# Shaping a minibinder against an AraC-family regulator

Our starting design is a minibinder of 93 residues that lays a strand along its target, with helices gathered around the contact. The target is an AraC-family transcriptional regulator from Alistipes indistinctus, or possibly one domain of it.

Target sequence: MIETPQTEEPDNFKCHVLIIAPEFLQNLNVDTKHMMPLFLKIATHPCLELSPDESRTLRNFIALIEQETLGEKTEFATDIVSSLISATIYKVGDILGNYLSEHPEVESPVHNRAGAYFKQFTQLLGEHYRRERSVGFYARQLCITPKYLTTLIKHISGKSVSDWIDSYVTLEAKTLLKYSNMSVQEIAYYLNFPNQSFFGSYFKRNTGMSPSQYKAKQ

Starting binder: GPPYYLALEFLTPPDEEKGKYLRPYYEKLKDVGAKLAKVAADPNSTEEEFIDLIDELIKILKEAEEEAKKHGKKLDFGDLIANLEEFKDKEKQ

In silico complex, binder last:
Amino acid sequence: MIETPQTEEPDNFKCHVLIIAPEFLQNLNVDTKHMMPLFLKIATHPCLELSPDESRTLRNFIALIEQETLGEKTEFATDIVSSLISATIYKVGDILGNYLSEHPEVESPVHNRAGAYFKQFTQLLGEHYRRERSVGFYARQLCITPKYLTTLIKHISGKSVSDWIDSYVTLEAKTLLKYSNMSVQEIAYYLNFPNQSFFGSYFKRNTGMSPSQYKAKQ
Amino acid sequence: GPPYYLALEFLTPPDEEKGKYLRPYYEKLKDVGAKLAKVAADPNSTEEEFIDLIDELIKILKEAEEEAKKHGKKLDFGDLIANLEEFKDKEKQ
């Protein structure tokens, strides 16, 4: 029993706040290569004006997350919530992309110094992670100290620079071990490790098991 | 603890004619959102600065609700305010 075409104007004034804990990004079950550029775009544009349709769509995603979080815990409940949060982030990225298409001057990274360094870092990381694993390399490319880079990255993302680097390398290693025909030795060479033993120690430190154990596990 | 967050604010502006009296609050929310993002992204910022901005956000939301009530309209930010208050209390511990 609804009869309110004139009451929609105050209802049209809406505010949603999304606060993402830094540690949540460490637990996402999505490809970090695709998520990193998107996260940077979102972080550098902290306030978005939404159309009524966009607001309704975001509210629907939030409602699904709440429903699944408050419901009975099932075998896949955590995976469902994680997937819904990831979908929400991608939807925000779509909304932001449309906004930036209409306002090309706003896309400049100089609007947010910390966000600009984070963007440059993730771009450098995507280009170099197979060959360069030192914090010093990335800091030099950005003309800042390793300490300042680490402080910035940990502040905005909740993870250290080393943790980001290790995440990229470990994800690629897992993918190659599980879905390629490459031997452990070939993977170590491909990822520019000095030898298979060094790669094995690195992989075990980051995953809890050796590359051979990981490859054998289904 | 001090972890600063990624904080995003999404606003749907009030109707230009029928919601004009709410426009100042919309503009205040935009300003607070920009400040919140700067504090979240600045490695020199403190947790106190972040919490102060959450308090300011809550204040503006409450003021907008009261202004709508004065004009005989219902504007409900109750769930958002409660969630922000709960978040703030957890961070002080």
């Amino acid at each position: 029993m609804i009869e309110t075409p004139q009451t929609e104007e105050p209802d049209n004034f809406k505010c949603h706040v999304l606060i993402i804990a830094p540690e949540f990004l460490q637990n996402l079950n999505v490809d970090t290569k695709h998520m990193m550029p998107l996260f940077l775009k979102i972080a550098t544009h902290p306030c978005l004006e939404l159309s009524p349709d966009e607001s309704r769509t975001l509210r629907n995603f939030i409602a699904l997350i709440e429903q699944e979080t408050l419901g009975e815990k099932t075998e896949f409940a955590t995976d469902i919530v994680s997937s819904l949060i990831s979908a929400t982030i991608y939807k925000v990225g779509d909304i932001l992309g449309n906004y930036l298409s209409e306002h090309p001057e706003v896309e400049s990274p100089v609007h947010n110094r910390a966000g600009a360094y984070f963007k440059q870092f993730t771009q450098l990381l995507g280009e170099h992670y197979r060959r360069e694993r030192s914090v010093g390399f990335y800091a030099r490319q950005l003309c800042i100290t390793p300490k300042y880079l680490t402080t910035l990255i940990k502040h905005i993302s909740g993870k250290s620079v080393s943790d980001w680097i290790d995440s990229y390398v470990t994800l690629e290693a897992k993918t190659l071990l599980k879905y390629s025909n490459m031997s452990v030795q070939e993977i170590a060479y491909y990822l520019n490790f000095p030898n298979q033993s060094f790669f094995g120690s690195y992989f075990k430190r980051n995953t809890g098991m050796s590359p051979s154990q990981y490859k054998a596990k289904q | 603890g001090p972890p600063y967050y990624l904080a995003l604010e999404f606003l749907t502006p009030p109707d230009e004619e029928k919601g004009k009296y709410l426009r100042p609050y919309y503009e205040k929310l935009k300003d607070v959102g920009a400040k919140l993002a700067k504090v979240a992204a600045d490695p020199n910022s403190t947790e106190e600065e972040f919490i102060d901005l959450i308090d300011e956000l809550i204040k503006i939301l409450k003021e907008a609700e009261e202004e709508a009530k004065k004009h005989g309209k219902k504007l409900d930010f109750g769930d958002l305010i409660a969630n922000l208050e709960e978040f703030k209390d957890k961070e002080k511990q």

Every structure and binding effect we discuss is computed, not measured.

The binder's strand, from Leu6 to Thr12, forms backbone hydrogen bonds with two target segments, Lys14 to Ile20 and Pro46 to Leu50. Its Phe10 sits among the target's His16, Leu18, Leu48, Leu50, Leu58 and Val92, while its helices cover the target's Phe13, Cys15, Val17 and Ile19. This design is our first lead.

## Y21F and L29F

Y21F with L29F is worth a look, because the pair leaves predicted binding about where it was. Binder Tyr21 only grazes target Pro10, and phenylalanine there finds no lasting partner. In the first helix, Phe29 keeps leucine's contact with target Cys15 but loses Phe13, which binder Ala64 now touches. Neither mutation is kept.

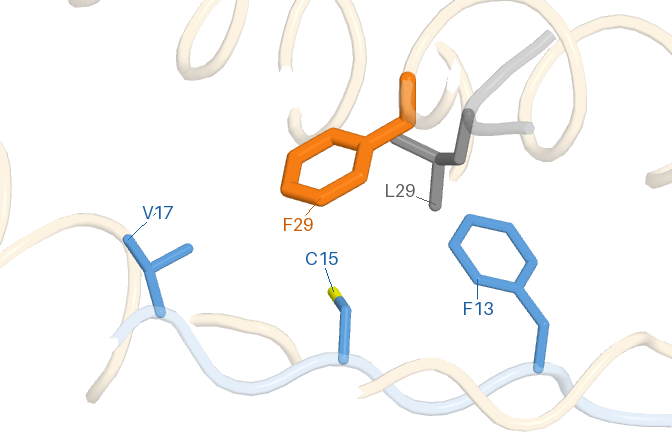
L29F beside Phe13, Cys15 and Val17, with the old side chain gray, the new one orange and target residues blue. In every panel, a dashed line is a polar contact in that particular model; some don't hold up in repeat predictions, and the text doesn't count them.

## F10D, P13L and L80I

Against the target, the F10D, P13L and L80I form is predicted to perform worse than the current lead. Its placement is too uncertain to read contacts. Binder Pro13 is peripheral, and Leu80 rests on target Cys15 and Val17. Putting a charge into Phe10's hydrophobic pocket seems the likeliest cause, though we cannot separate the mutations.

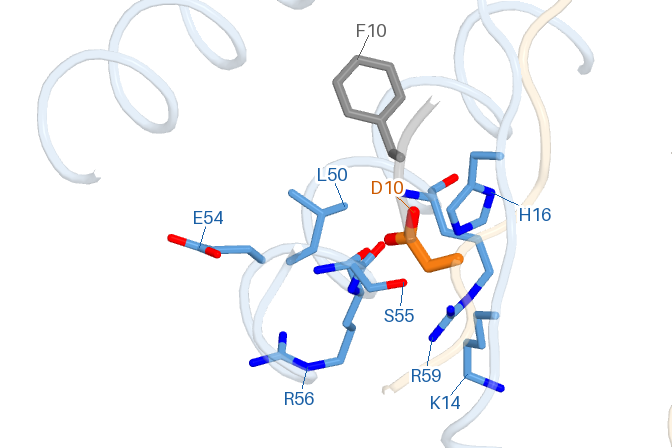
F10D, overlaid on the earlier pose, near target His16, Leu50, Ser55 and Arg59.

## F10W

In the F10W variant, the modelled interaction with the target is preserved. Tryptophan keeps target His16, Leu18, Leu50 and Leu58, and trades Leu48 and Val92 for Ile62. Nearby backbone bonds to target Leu48 and Leu50 disappear. The pocket apparently accepts a larger ring at some cost to strand pairing, and we stay with Phe10.

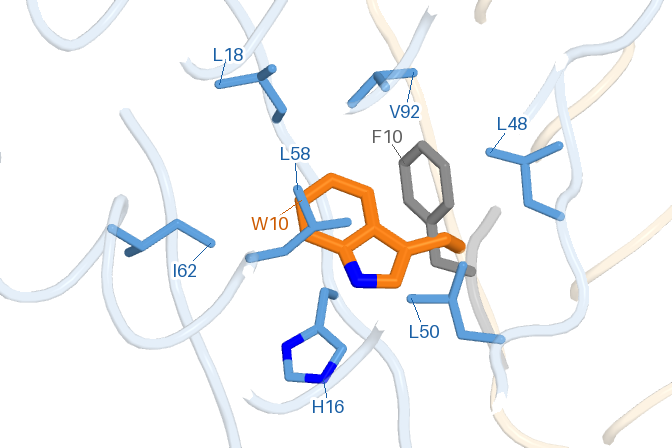
F10W among target His16, Leu18, Leu48, Leu50, Leu58, Ile62 and Val92.

## F10E and F87Q

F10E with F87Q leaves us a weaker predicted binder, with no reliable placement. Both mutations make an aromatic contact polar, Phe10 in the pocket and Phe87 against target Ile19. Burying a carboxylate means stripping away its water, which could explain both losses involving an acid at position 10, although Gln87 may contribute here.

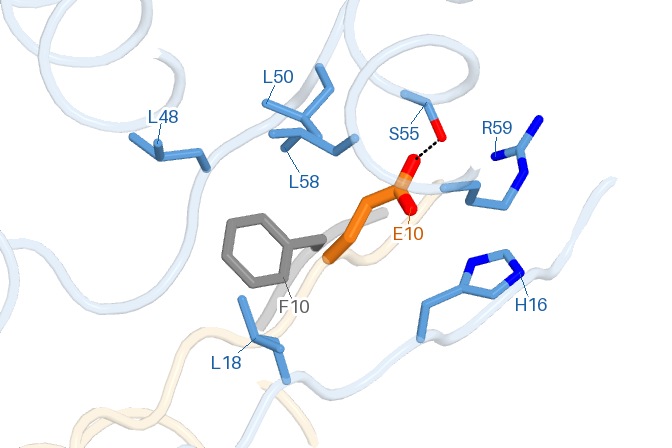
F10E near target His16, Leu18, Leu48, Leu50 and Leu58.

## L80D and F87Y

We class L80D with F87Y as neutral for predicted affinity. In the binder's third helix, Asp80 only brushes target Cys15 and His16, giving up leucine's hold on Cys15 and Val17. Tyr87 still meets target Ile19. The contacts do not explain why the loss costs so little. The lead is unchanged.

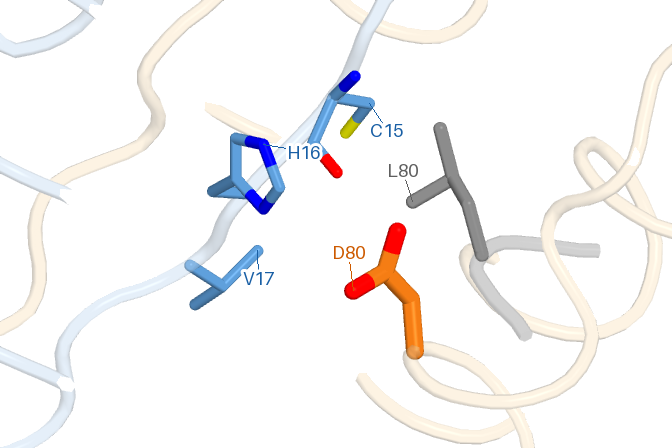
L80D beside target Cys15, His16 and Val17.

## Y4Q, F10W and A64L

Relative to the current lead, Y4Q, F10W and A64L together give a roughly equivalent predicted binder, though its pose is uncertain. In the lead, Tyr4 and Ala64 lie at the fringe, near target Pro22 and Phe13 respectively. Without trustworthy new contacts we learn little, and we keep none of these.

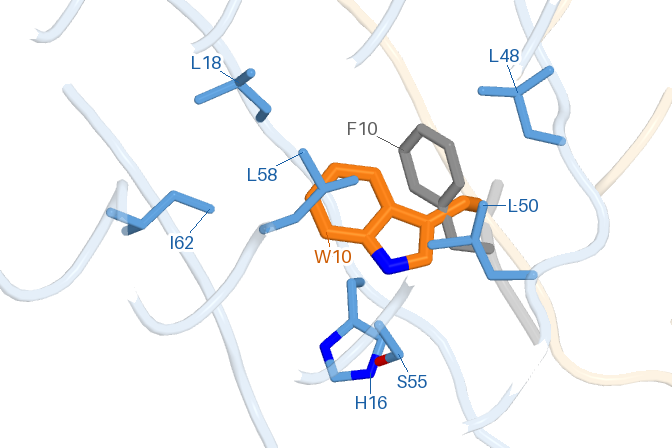
F10W near target His16, Leu18, Leu50, Leu58 and Ile62.

## L6Y and L80I

L6Y with L80I deserves attention, because it improves predicted binding. At the start of the strand, Tyr6 keeps the backbone bond to target Ile20 and the contact with Phe39, while its side chain shifts from Ile20 to Pro22. Aromatic rings often stack well against proline. Ile80 adds target His16 to Cys15 and Val17. Either mutation could be responsible, and both enter the new lead.

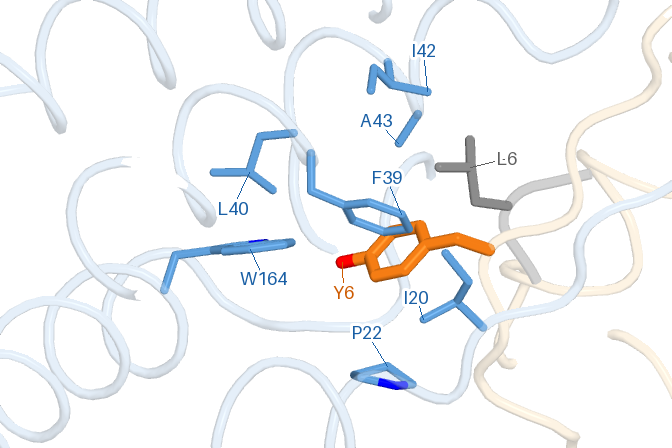
L6Y near target Ile20, Pro22, Phe39 and Ala43.

## Y6D

The Y6D form is expected to bind worse than the current lead, and it cannot be placed with confidence. Aspartate is short, charged and poorly suited to strands, so it probably cannot replace a ring spanning target Pro22 and Phe39. Tyr6 stays.

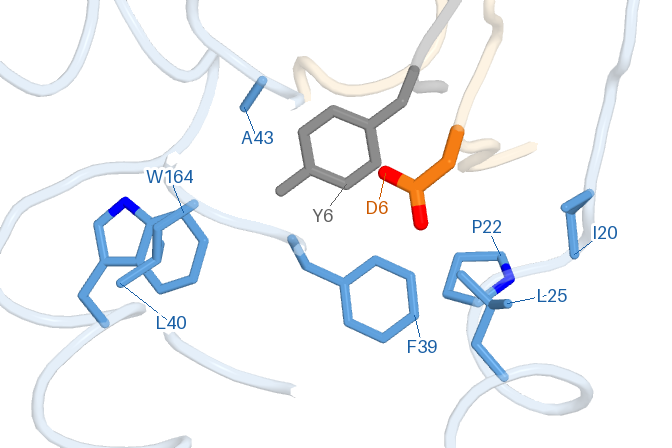
Y6D near target Ile20, Pro22, Leu25 and Phe39.

## F87Y

With F87Y alone, the computed interaction weakens. Tyrosine touches target Ile19 just as phenylalanine does, while binder Phe77 loses target Lys14. This hardly explains the drop, and the same mutation was tolerated alongside L80D in the starting design, so its effect may depend on context. We keep Phe87.

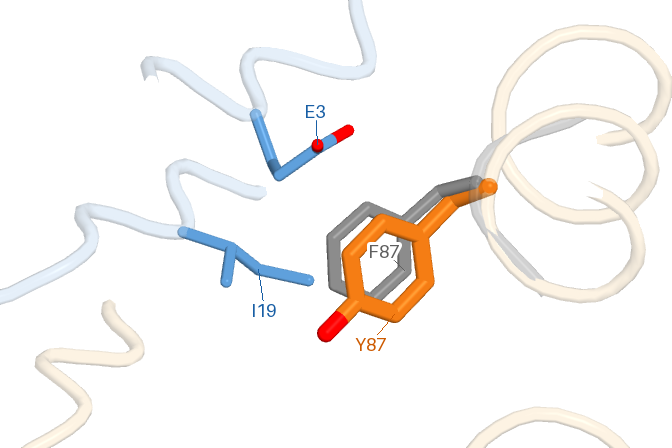
F87Y, with the old binder overlaid on the new pose, near target Glu3 and Ile19.

## E9D and Y26R

E9D with Y26R leaves a far weaker predicted binder, without a dependable pose. In the lead, Glu9 bonds through its backbone to target Pro46 and Leu48, and Tyr26 covers target Phe13 while hydrogen bonding to Glu49. Aspartate may unsettle the strand, and arginine may be a poor substitute for the ring, but we cannot apportion the loss.

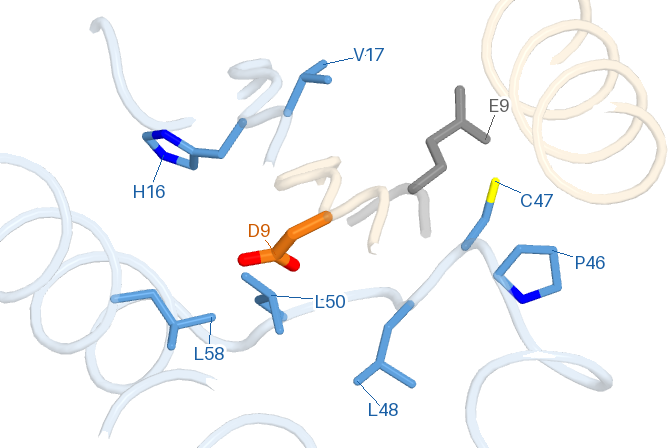
E9D near target Val17, Pro46, Cys47 and Leu48.

## E9M

E9M falls in the affinity-enhancing class, by prediction. Methionine retains glutamate's backbone bonds to target Pro46 and Leu48 and its contact with Cys47, and it also reaches Val17. A flexible, uncharged side chain plausibly suits these nonpolar neighbors better than an acid does. Met9 joins the lead.

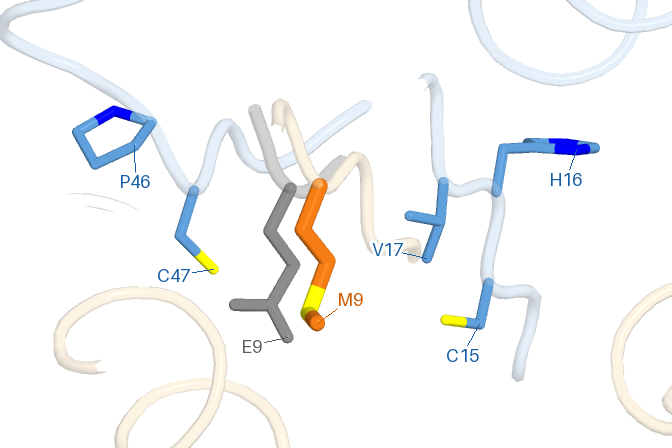
E9M among target Cys15, Val17, Pro46 and Cys47.

## L22Q, L29H and G72M

Compared with the current lead, L22Q, L29H and G72M make a poorer predicted binder. Gln22 still touches target Phe13 and adds hydrogen bonds to its backbone and to Asn12. His29 moves from target Phe13 to Cys15, and Met72 loses glycine's faint contact with Glu8. Binder Asp15 also comes close to the like-charged target Asp11. The new bonds may not repay the lost hydrophobic cover, and we keep none of the three.

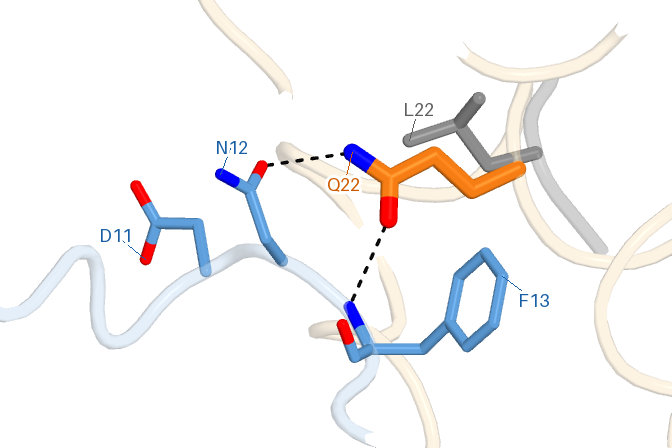
L22Q, with the old binder overlaid on the new pose, beside target Asp11, Asn12 and Phe13.

## T12D

T12D merits a look, because it greatly impairs predicted binding. At the strand's end, Thr12 touches target Asn12, Lys14, Leu50 and Pro52 and hydrogen bonds to the backbone of Leu50. Aspartate keeps only Lys14 of these, gaining a hydrogen bond to Ser55 and a salt bridge with Arg59. Binder Leu11 also loses its backbone bond to Leu50. Strand pairing seems to matter more than the new charge pair, so Thr12 stays.

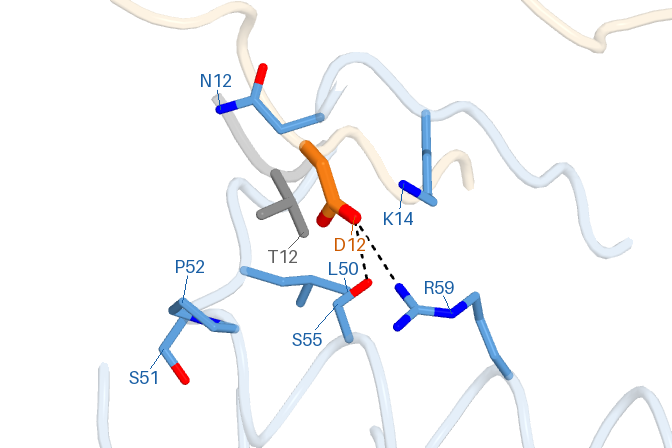
T12D near target Lys14, Leu50, Pro52, Ser55 and Arg59.

## A34E

Against the target, the A34E form is predicted to outperform the current lead. Ala34, in the first helix, has no steady partner, whereas glutamate reaches target Cys47. No salt bridge to the target appears, so length may be what helps. Binder Leu11 loses Cys47 and Thr12 loses its packing against Leu50, so the contacts explain the gain only partly. We carry Glu34 forward.

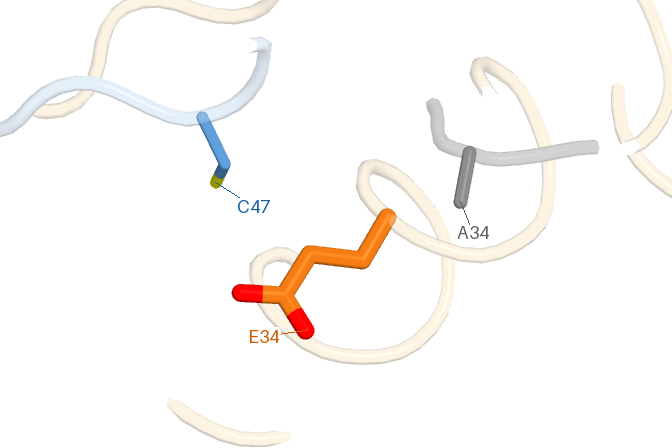
A34E beside target Cys47.

## I54L, D79H and I80L

In the I54L, D79H and I80L variant, the predicted interaction grows stronger. Position 54 only skims target Ile19, before and after. Position 80 returns to leucine, keeping target Cys15 and Val17 but releasing His16. His79 touches and hydrogen bonds to target Glu66, where aspartate had no stable contact. Replacing an acid near another acid is an appealing explanation, though no variant isolates it. All three enter the lead.

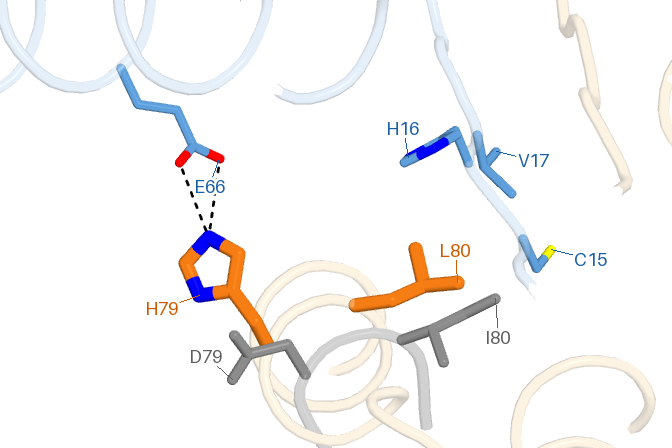
I80L and D79H near target Cys15, His16, Val17 and Glu66.

## Y6I

Y6I leaves the binder weaker in the prediction. Isoleucine keeps the backbone bond to target Ile20 and the contacts with Phe39 and Ala43, but misses Pro22, as the original leucine did. This suggests that tyrosine's reach matters beyond simple hydrophobicity. We retain Tyr6.

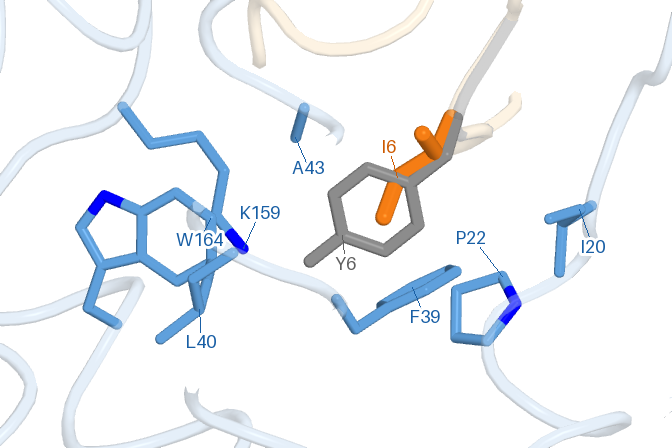
Y6I near target Ile20, Pro22, Phe39 and Ala43.

## L29F

L29F on its own is classed as reducing predicted affinity. Phenylalanine again keeps target Cys15 and loses Phe13. Binder Met9 also loses Cys15, although Lys30 gains a salt bridge with target Glu49. The mutation was neutral alongside Y21F in the starting design, so perhaps this lead has less room for the ring. Leu29 stays.

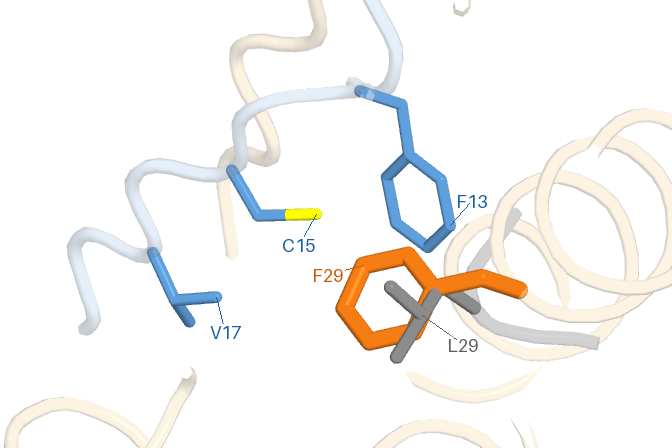
L29F beside target Phe13, Cys15 and Val17.

## What this target wants

The best design differs from the start by L6Y, E9M, A34E, I54L and D79H. It is predicted to bind far better, and its modelled interface is confident.

Final binder: GPPYYYALMFLTPPDEEKGKYLRPYYEKLKDVGEKLAKVAADPNSTEEEFIDLLDELIKILKEAEEEAKKHGKKLDFGHLIANLEEFKDKEKQ

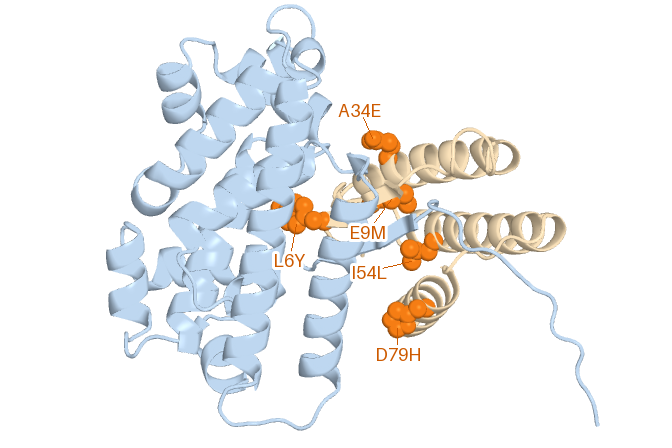
The final complex, target pale blue and binder pale orange, with side chains that differ from the start as orange spheres.

The predictions favor a binder strand, positions 6 to 12, that keeps its backbone bonds to both target segments. Along it, they favor tyrosine at 6 against the target's Pro22 and Phe39, methionine at 9 by Cys47, an aromatic ring at 10 in the leucine-rich pocket, and threonine at 12 beside Leu50.

Around the strand, they favor keeping binder Leu22, Tyr26 and Leu29 over the target's Phe13, and Phe87 on Ile19, though this rests partly on combined mutations. Binder Glu34 helps beside target Cys47, and His79 may help opposite Glu66. Position 80 appears more forgiving.

What the predictions discourage most consistently is introducing acids into the strand. Aspartate at 6 or 12 loses on its own, and variants with aspartate at 9 or either acid at 10 also fall behind. In these models, a new salt bridge or hydrogen bond is no sure gain when it comes at the expense of strand pairing or hydrophobic contact.